# Side-chain requirements of a minibinder against a Nif11 domain-containing protein

The target was a bacterial Nif11 domain-containing protein, represented by the sequence: MTKQIEQFHQLVLQDSSLKEKLKQSGDRESFLNLAVELGKQNGYSFTYSEVKAYISQNLLAIAQQFL

The starting minibinder had the sequence: PSKDELFSRIDYYVNKFKRIDRSKVNEYPHPKKLKFLLMIADALIEIADVAMKPENRANYSKATLEQLLKILQEFDRRKKAAMN

Predicted starting complex, target first:
């Protein structure tokens, strides 16, 4: 599951459409749910809890993406 | 800069972001941008508060603290732009 999230993270780095969709989130829960849904749409199966843990472990890198 | 200096500068931005009244975000010119930025800032504050506890300070390298400070500074710049 960590590998799928890392792959999705790399996809978000490369795809400004995914990034802009995530930037429309106004709160943490909406952001996490949207990340799970977008992952599903792109063939991944990671869960809300897995995304939450990944973000906590990689927060600085993820925050820097949205600068 | 020393780790103590980095923690002091991080604490400055953490307190600055904590003072923003979340209930008034819709009164600013760019409320969607500001909401997104503050969501990220709140996550960064949570991590920073844990890092600043005396028992946790040894667990964070200077490089990590420098990265956190740089990100907080950039979010402060972006936040100011969204408020104006």
């Amino acid at each position: 599951m960590t590998k799928q999230i890392e792959q999705f993270h790399q996809l978000v780095l490369q795809d400004s459409s995914l990034k802009e969709k995530l930037k429309q989130s106004g709160d943490r829960e909406s952001f996490l749910n949207l990340a799970v849904e977008l992952g599903k749409q792109n063939g991944y199966s990671f869960t809300y809890s897995e995304v939450k843990a990944y973000i906590s472990q990689n927060l600085l890198a993820i925050a820097q993406q949205f600068l | 800069p020393s780790k103590d200096e980095l923690f002091s500068r991080i604490d400055y931005y953490v307190n600055k972001f904590k003072r923003i009244d979340r209930s008034k975000v819709n009164e600013y010119p760019h409320p969607k941008k500001l909401k997104f930025l503050l969501m990220i800032a709140d996550a960064l504050i949570e991590i920073a508060d844990v890092a600043m506890k005396p028992e946790n300070r040894a667990n964070y390298s200077k490089a990590t603290l420098e990265q956190l400070l740089k990100i907080l500074q950039e979010f402060d710049r972006r936040k100011k732009a969204a408020m104006n």

Every structure and binding effect described here was predicted by computation rather than measured.

## Contacts along binder helices 2 and 4

In the first round, Glu74 to Tyr severely compromised predicted affinity. The glutamate, on binder helix 4, had rested against target Leu67, whereas the variant could not be placed reliably on the target. An aromatic ring may have been too bulky here. The starting design remained the current lead.

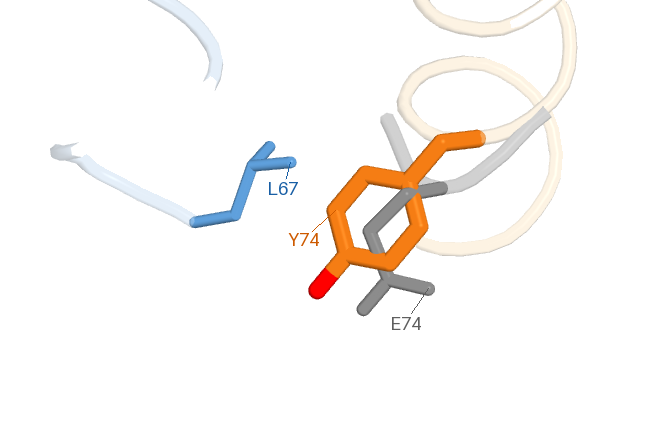
Glu74 to Tyr beside target Leu67, with the old side chain in gray, the new one in orange and the target in blue. Each close-up shows one of several predicted models, with close polar atoms joined by dashes; only those that persist from model to model count as bonds in the text.

Once Ile40 to Gln was in the sequence, computed affinity was far lower. The isoleucine, on binder helix 2, had lain against target Ala63, and no dependable complex emerged without it. A polar amide probably suited this nonpolar surface poorly.

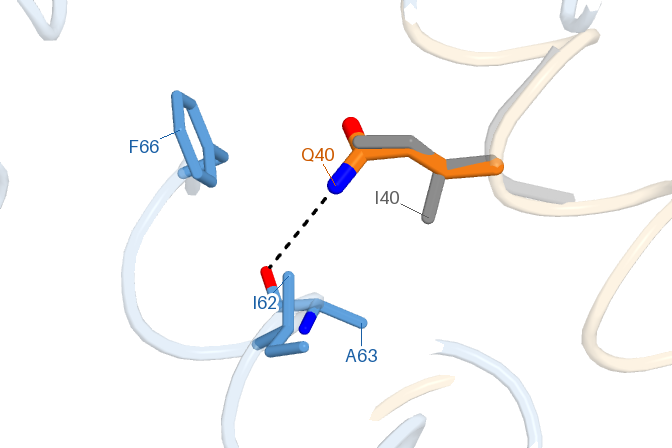
Ile40 to Gln, with target Ile62, Ala63 and Phe66.

Following Lys35 to Arg, the complex showed essentially unchanged predicted binding, and the mutation was not kept. Both side chains only grazed target Gly26, consistent with a peripheral position where either positive residue served.

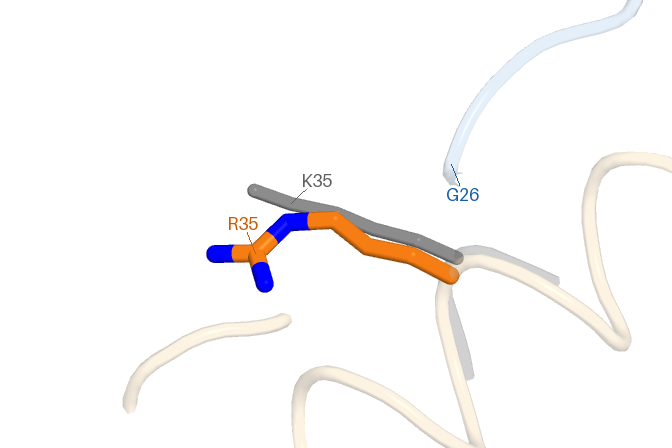
Lys35 to Arg beside target Gly26.

Predicted affinity for Ala43 to Gly together with Leu68 to Ile was reduced. Glycine gave up most of the alanine's contact with target Leu59, while Ile68 sat more firmly against target Leu60 than the leucine had. Leu60 also gained binder Ile47 as a partner and lost binder Gln67. Glycine may have loosened the packing or the helix, but neither mutation was tested alone.

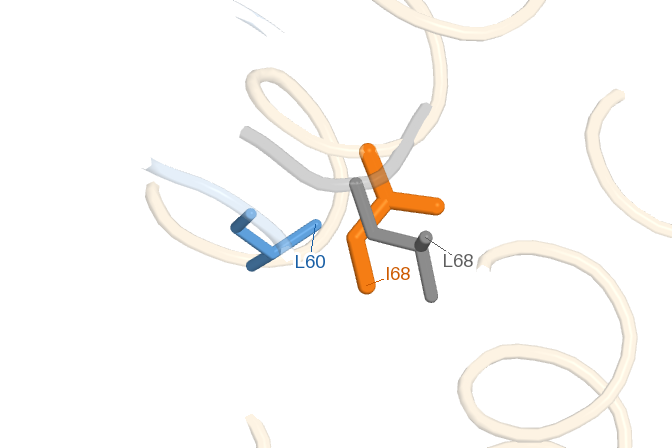
Leu68 to Ile beside target Leu60.

With Phe75 to Trp in place, modelled affinity was lower. Both rings met target Ala63 and Leu67, so the contacts did not explain the loss, although the larger indole may have been harder to accommodate.

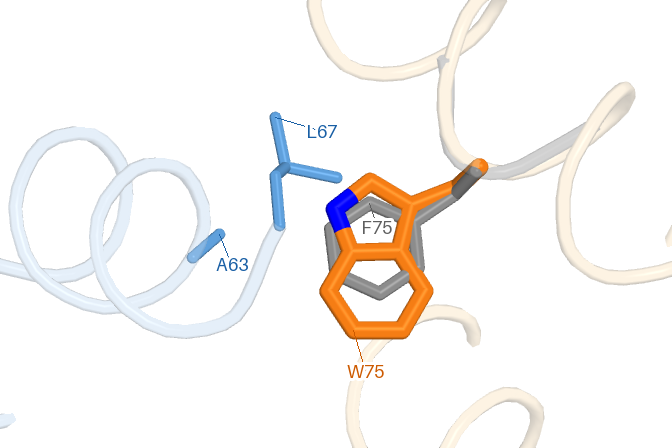
Phe75 to Trp, with target Ala63 and Leu67.

Following Phe36 to Ile, predicted binding was greatly impaired. The phenylalanine had nestled against target Lys23, Phe31 and Phe66, and the variant had no convincing binding mode. Since isoleucine is also hydrophobic, the site probably depended on the reach and flat face of a ring among aromatic neighbours.

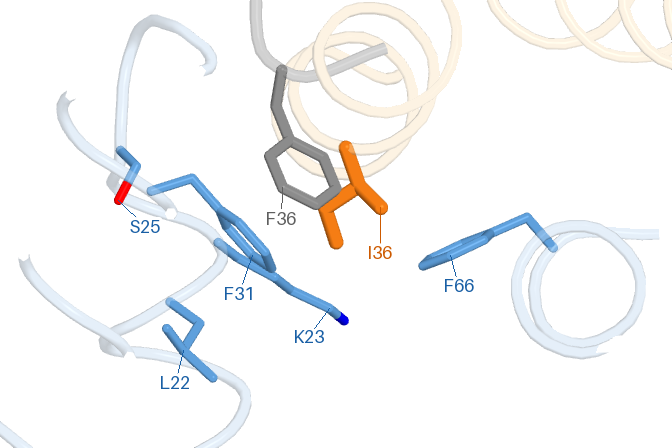
Phe36 to Ile, with target residues including Lys23, Phe31 and Phe66.

Computed affinity for Leu44 to Trp was heavily compromised. The leucine had contacted target Leu59, but the position of the mutated binder was uncertain. A rigid double ring plausibly needed more room than this site offered.

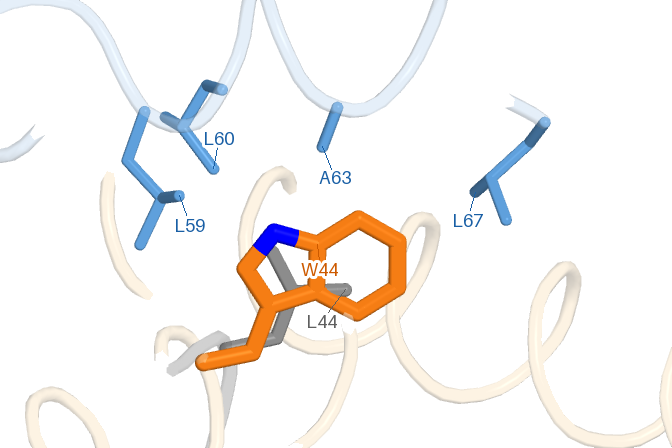
Leu44 to Trp, with target Leu59, Leu60, Ala63 and Leu67.

Once Lys35 to Ser and Ile40 to Glu were both present, expected affinity was much lower. The original residues had skimmed target Gly26 and pressed against target Ala63, respectively, and their replacements yielded no trustworthy complex. Burying a charge at position 40 was the likelier cause, given the glutamine result, although serine could have contributed.

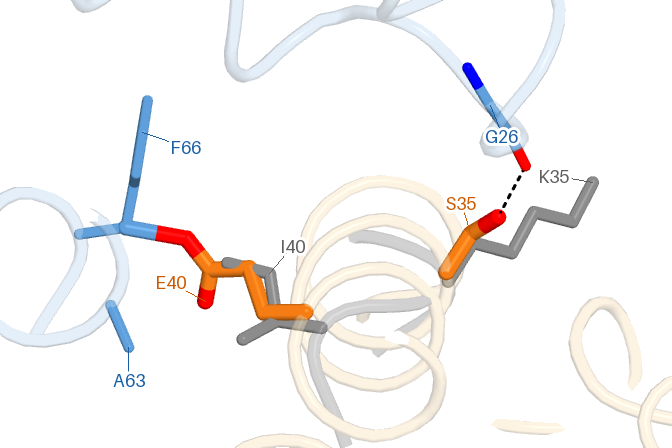
Ile40 to Glu and Lys35 to Ser, with target Gly26, Ala63 and Phe66.

After Ile71 to Tyr, the complex showed far weaker predicted binding. The isoleucine had fitted against target Leu60 and Gln64, a helical turn apart, and the variant could not be positioned with confidence. Tyrosine may have been too long to let the helices lie together.

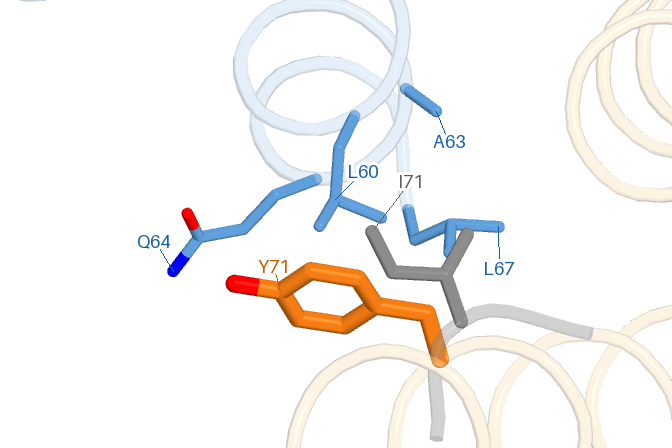
Ile71 to Tyr, with target Leu60, Ala63, Gln64 and Leu67.

Modelled affinity for Phe36 to Ala combined with Ala43 to Ile fell sharply. No reliable arrangement replaced the contacts of Phe36 with target Lys23, Phe31 and Phe66, or of Ala43 with target Leu59. Losing the ring might have been sufficient, as the earlier round at position 36 suggested, but the effects were not separated.

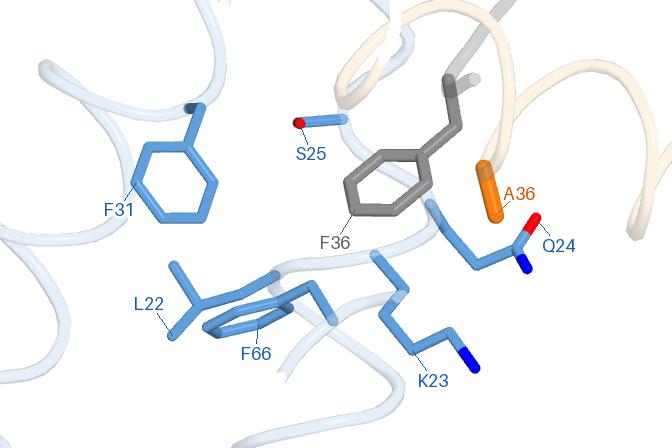
Phe36 to Ala, with target residues including Lys23, Phe31 and Phe66.

With Met39 to Gln and Leu44 to His in the sequence, predicted affinity was far lower. The methionine had stretched along target Asp27, Arg28 and Phe31, and the leucine had met target Leu59. Both replacements added polarity, and either might have explained why the variant found no well-defined seat.

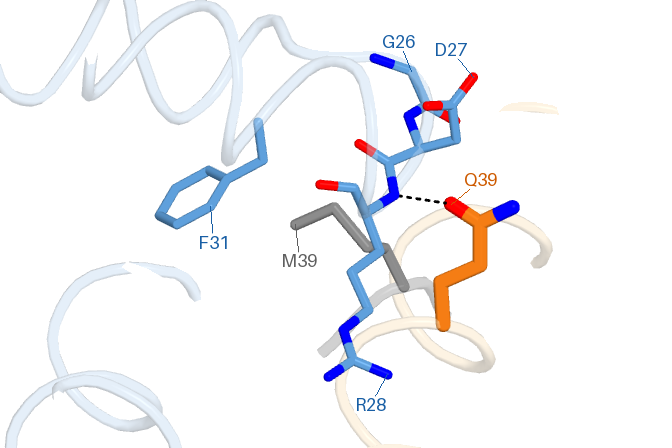
Met39 to Gln, with target Gly26, Asp27, Arg28 and Phe31.

Following Leu68 to Lys, computed binding was severely impaired, and no credible complex was obtained. The leucine had only brushed target Leu60, too little to explain the loss. It may instead have supported the binder's own helical packing, where a charge would be costly. The starting design was still the current lead.

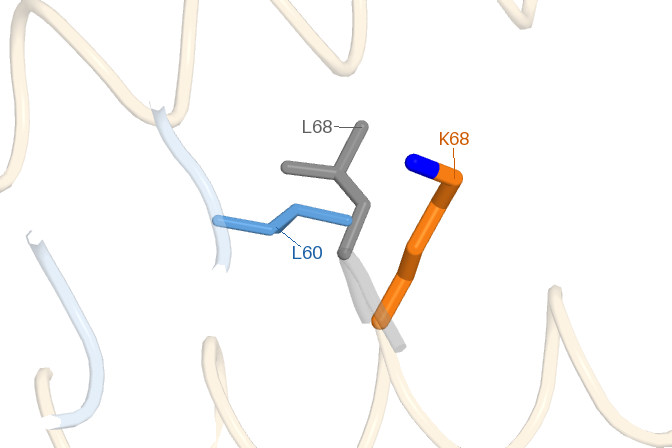
Leu68 to Lys beside target Leu60.

## The target surface from Leu59 to Leu67

Predicted affinity for Ile47 to Tyr was greatly improved, and this variant became the current lead. Isoleucine had reached only target Leu59, whereas tyrosine lay across both Leu59 and Leu60. The longer side chain presumably shielded more of this hydrophobic patch from water.

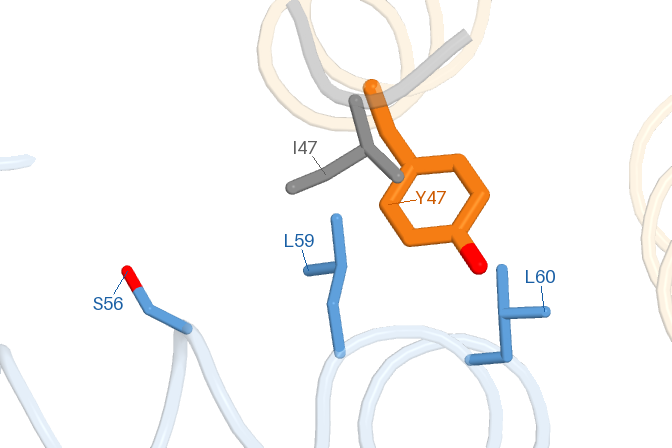
Ile47 to Tyr, with target Ser56, Leu59 and Leu60.

Once Leu44 to Ile and Arg78 to Lys were added, computed affinity was higher, and both were carried forward. In the Tyr47 background, Leu44 had made only glancing contact with target Leu59, Leu60 and Ala63, while isoleucine settled against Leu59 and Ala63. Lysine preserved the arginine's hydrogen bond to the backbone of target Leu67 but not its packing there. A closer fit of the β-branched isoleucine was a plausible explanation, though neither mutation was isolated.

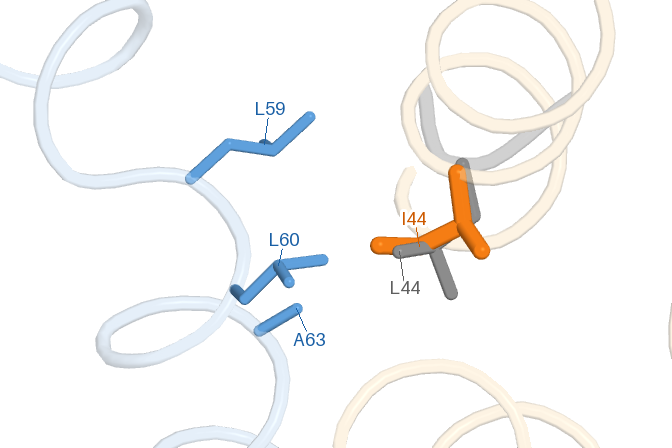
Leu44 to Ile, with target Leu59, Leu60 and Ala63.

## The flanking patches at target Phe31 and Leu67

Following Met39 to Gly, the complex showed much poorer predicted binding, so methionine was retained. Its contacts with target Asp27, Arg28 and Phe31 disappeared, and glycine made no lasting ones. A new salt bridge between binder Glu46 and target Arg28 apparently could not offset the lost packing and, perhaps, a more flexible helix.

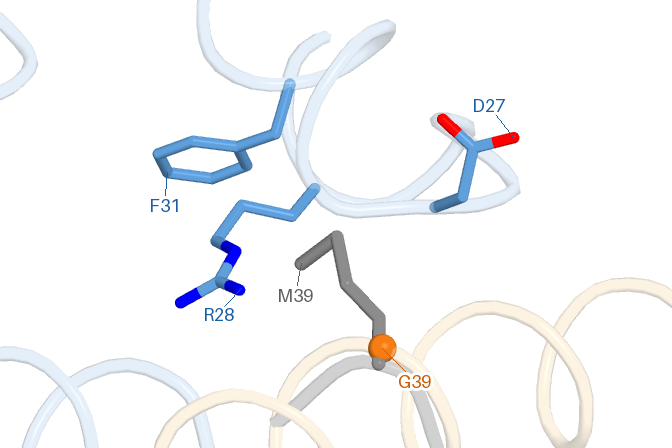
Met39 to Gly, with target Asp27, Arg28 and Phe31.

Modelled affinity for Phe75 to Leu was improved, and the mutation joined the current lead. Both residues contacted target Leu67, but the surroundings shifted. Binder Gln67 gained contact with target Gln64, and binder Ile71 with target Ala63, while binder Ile40 lost target Ala63 and Phe66, and binder Leu68 lost target Leu60. A smaller side chain may have let helix 4 settle more closely, in keeping with the earlier penalty for tryptophan.

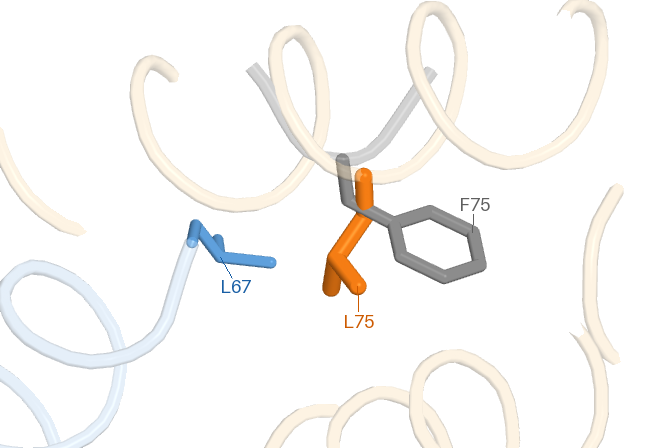
Phe75 to Leu beside target Leu67.

## Binder helix 2 opposite target Leu59

Once Tyr47 to Leu was in the sequence, predicted affinity was about the same, and the current lead kept its tyrosine. Leucine also spanned target Leu59 and Leu60, and binder Glu46 formed a salt bridge with target Arg28. Covering both target leucines thus seemed more important than aromaticity, although the salt bridge may have masked a small loss.

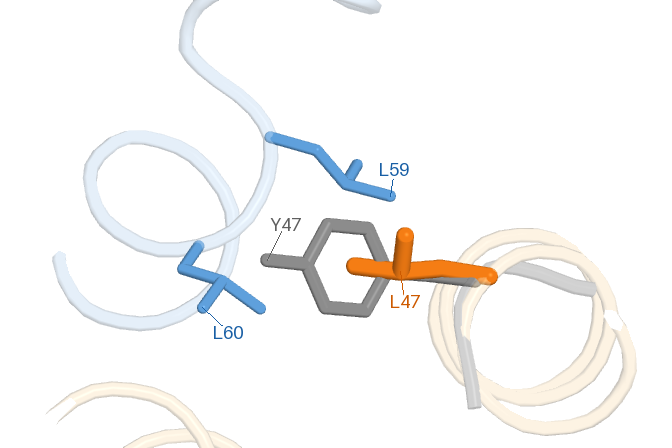
Tyr47 to Leu, with target Leu59 and Leu60.

Following Ala43 to Tyr, computed binding was effectively unchanged, and alanine stayed. Tyrosine maintained the contact with target Leu59 and extended to target Arg28 and Ile55, while binder Glu46 again paired with Arg28. The position evidently had room for a ring, but the contacts did not reveal why the added surface brought no benefit.

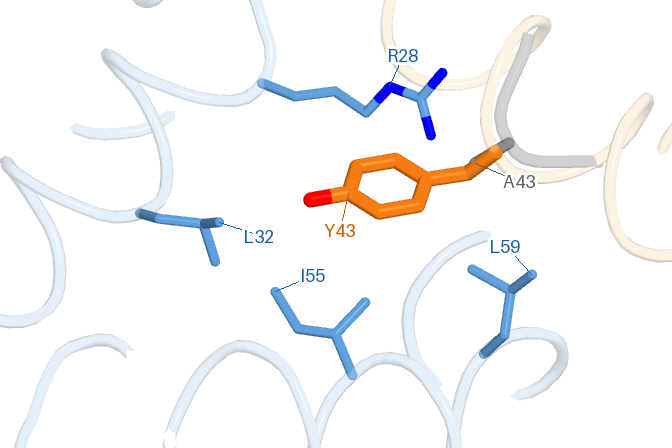
Ala43 to Tyr, with target Arg28, Leu32, Ile55 and Leu59.

## The interface as a whole

The best design combined Leu44 to Ile, Ile47 to Tyr, Phe75 to Leu and Arg78 to Lys. Its interface was modelled with confidence, and it was predicted to bind far better than the starting design.

Its sequence was: PSKDELFSRIDYYVNKFKRIDRSKVNEYPHPKKLKFLLMIADAIIEYADVAMKPENRANYSKATLEQLLKILQELDRKKKAAMN

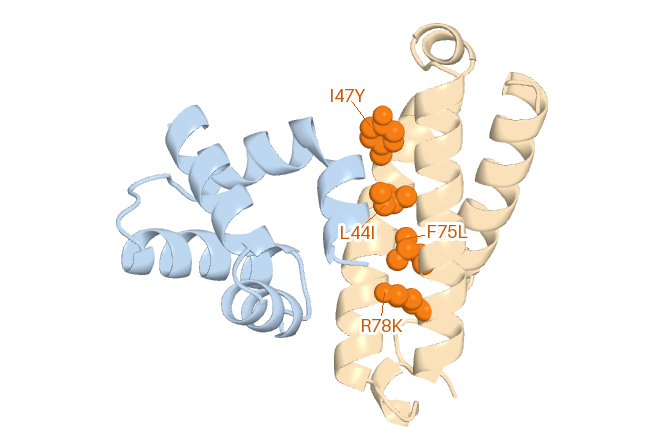
The final complex, with the target in pale blue, the binder in pale orange and the side chains that differ from the start as orange spheres.

Overall, the predictions favoured a largely hydrophobic face built from binder helices 2 and 4. On helix 2, they preferred an aromatic Phe36 against target Lys23, Phe31 and Phe66, a long nonpolar Met39 along target Asp27, Arg28 and Phe31, and a nonpolar Ile40, which finally lay against target Leu67. The target helix bearing Leu59, Leu60 and Ala63 was best served by compact isoleucines at binder positions 44 and 71, and by tyrosine or leucine at 47 to span both target leucines. Binder Gln67 added a hydrogen bond to target Gln64. Around target Leu67, the favoured binder residues were Glu74, a modestly sized Leu75 and a basic residue at 78 able to hydrogen-bond to the backbone.

Arginine at binder position 35 and tyrosine at 43 were tolerated without predicted gain. The predictions disfavoured removing the ring at 36 or the side chain at 39, placing polarity at 40 or lysine at 68, and introducing bulkier aromatic residues at 44, 71, 74 or 75.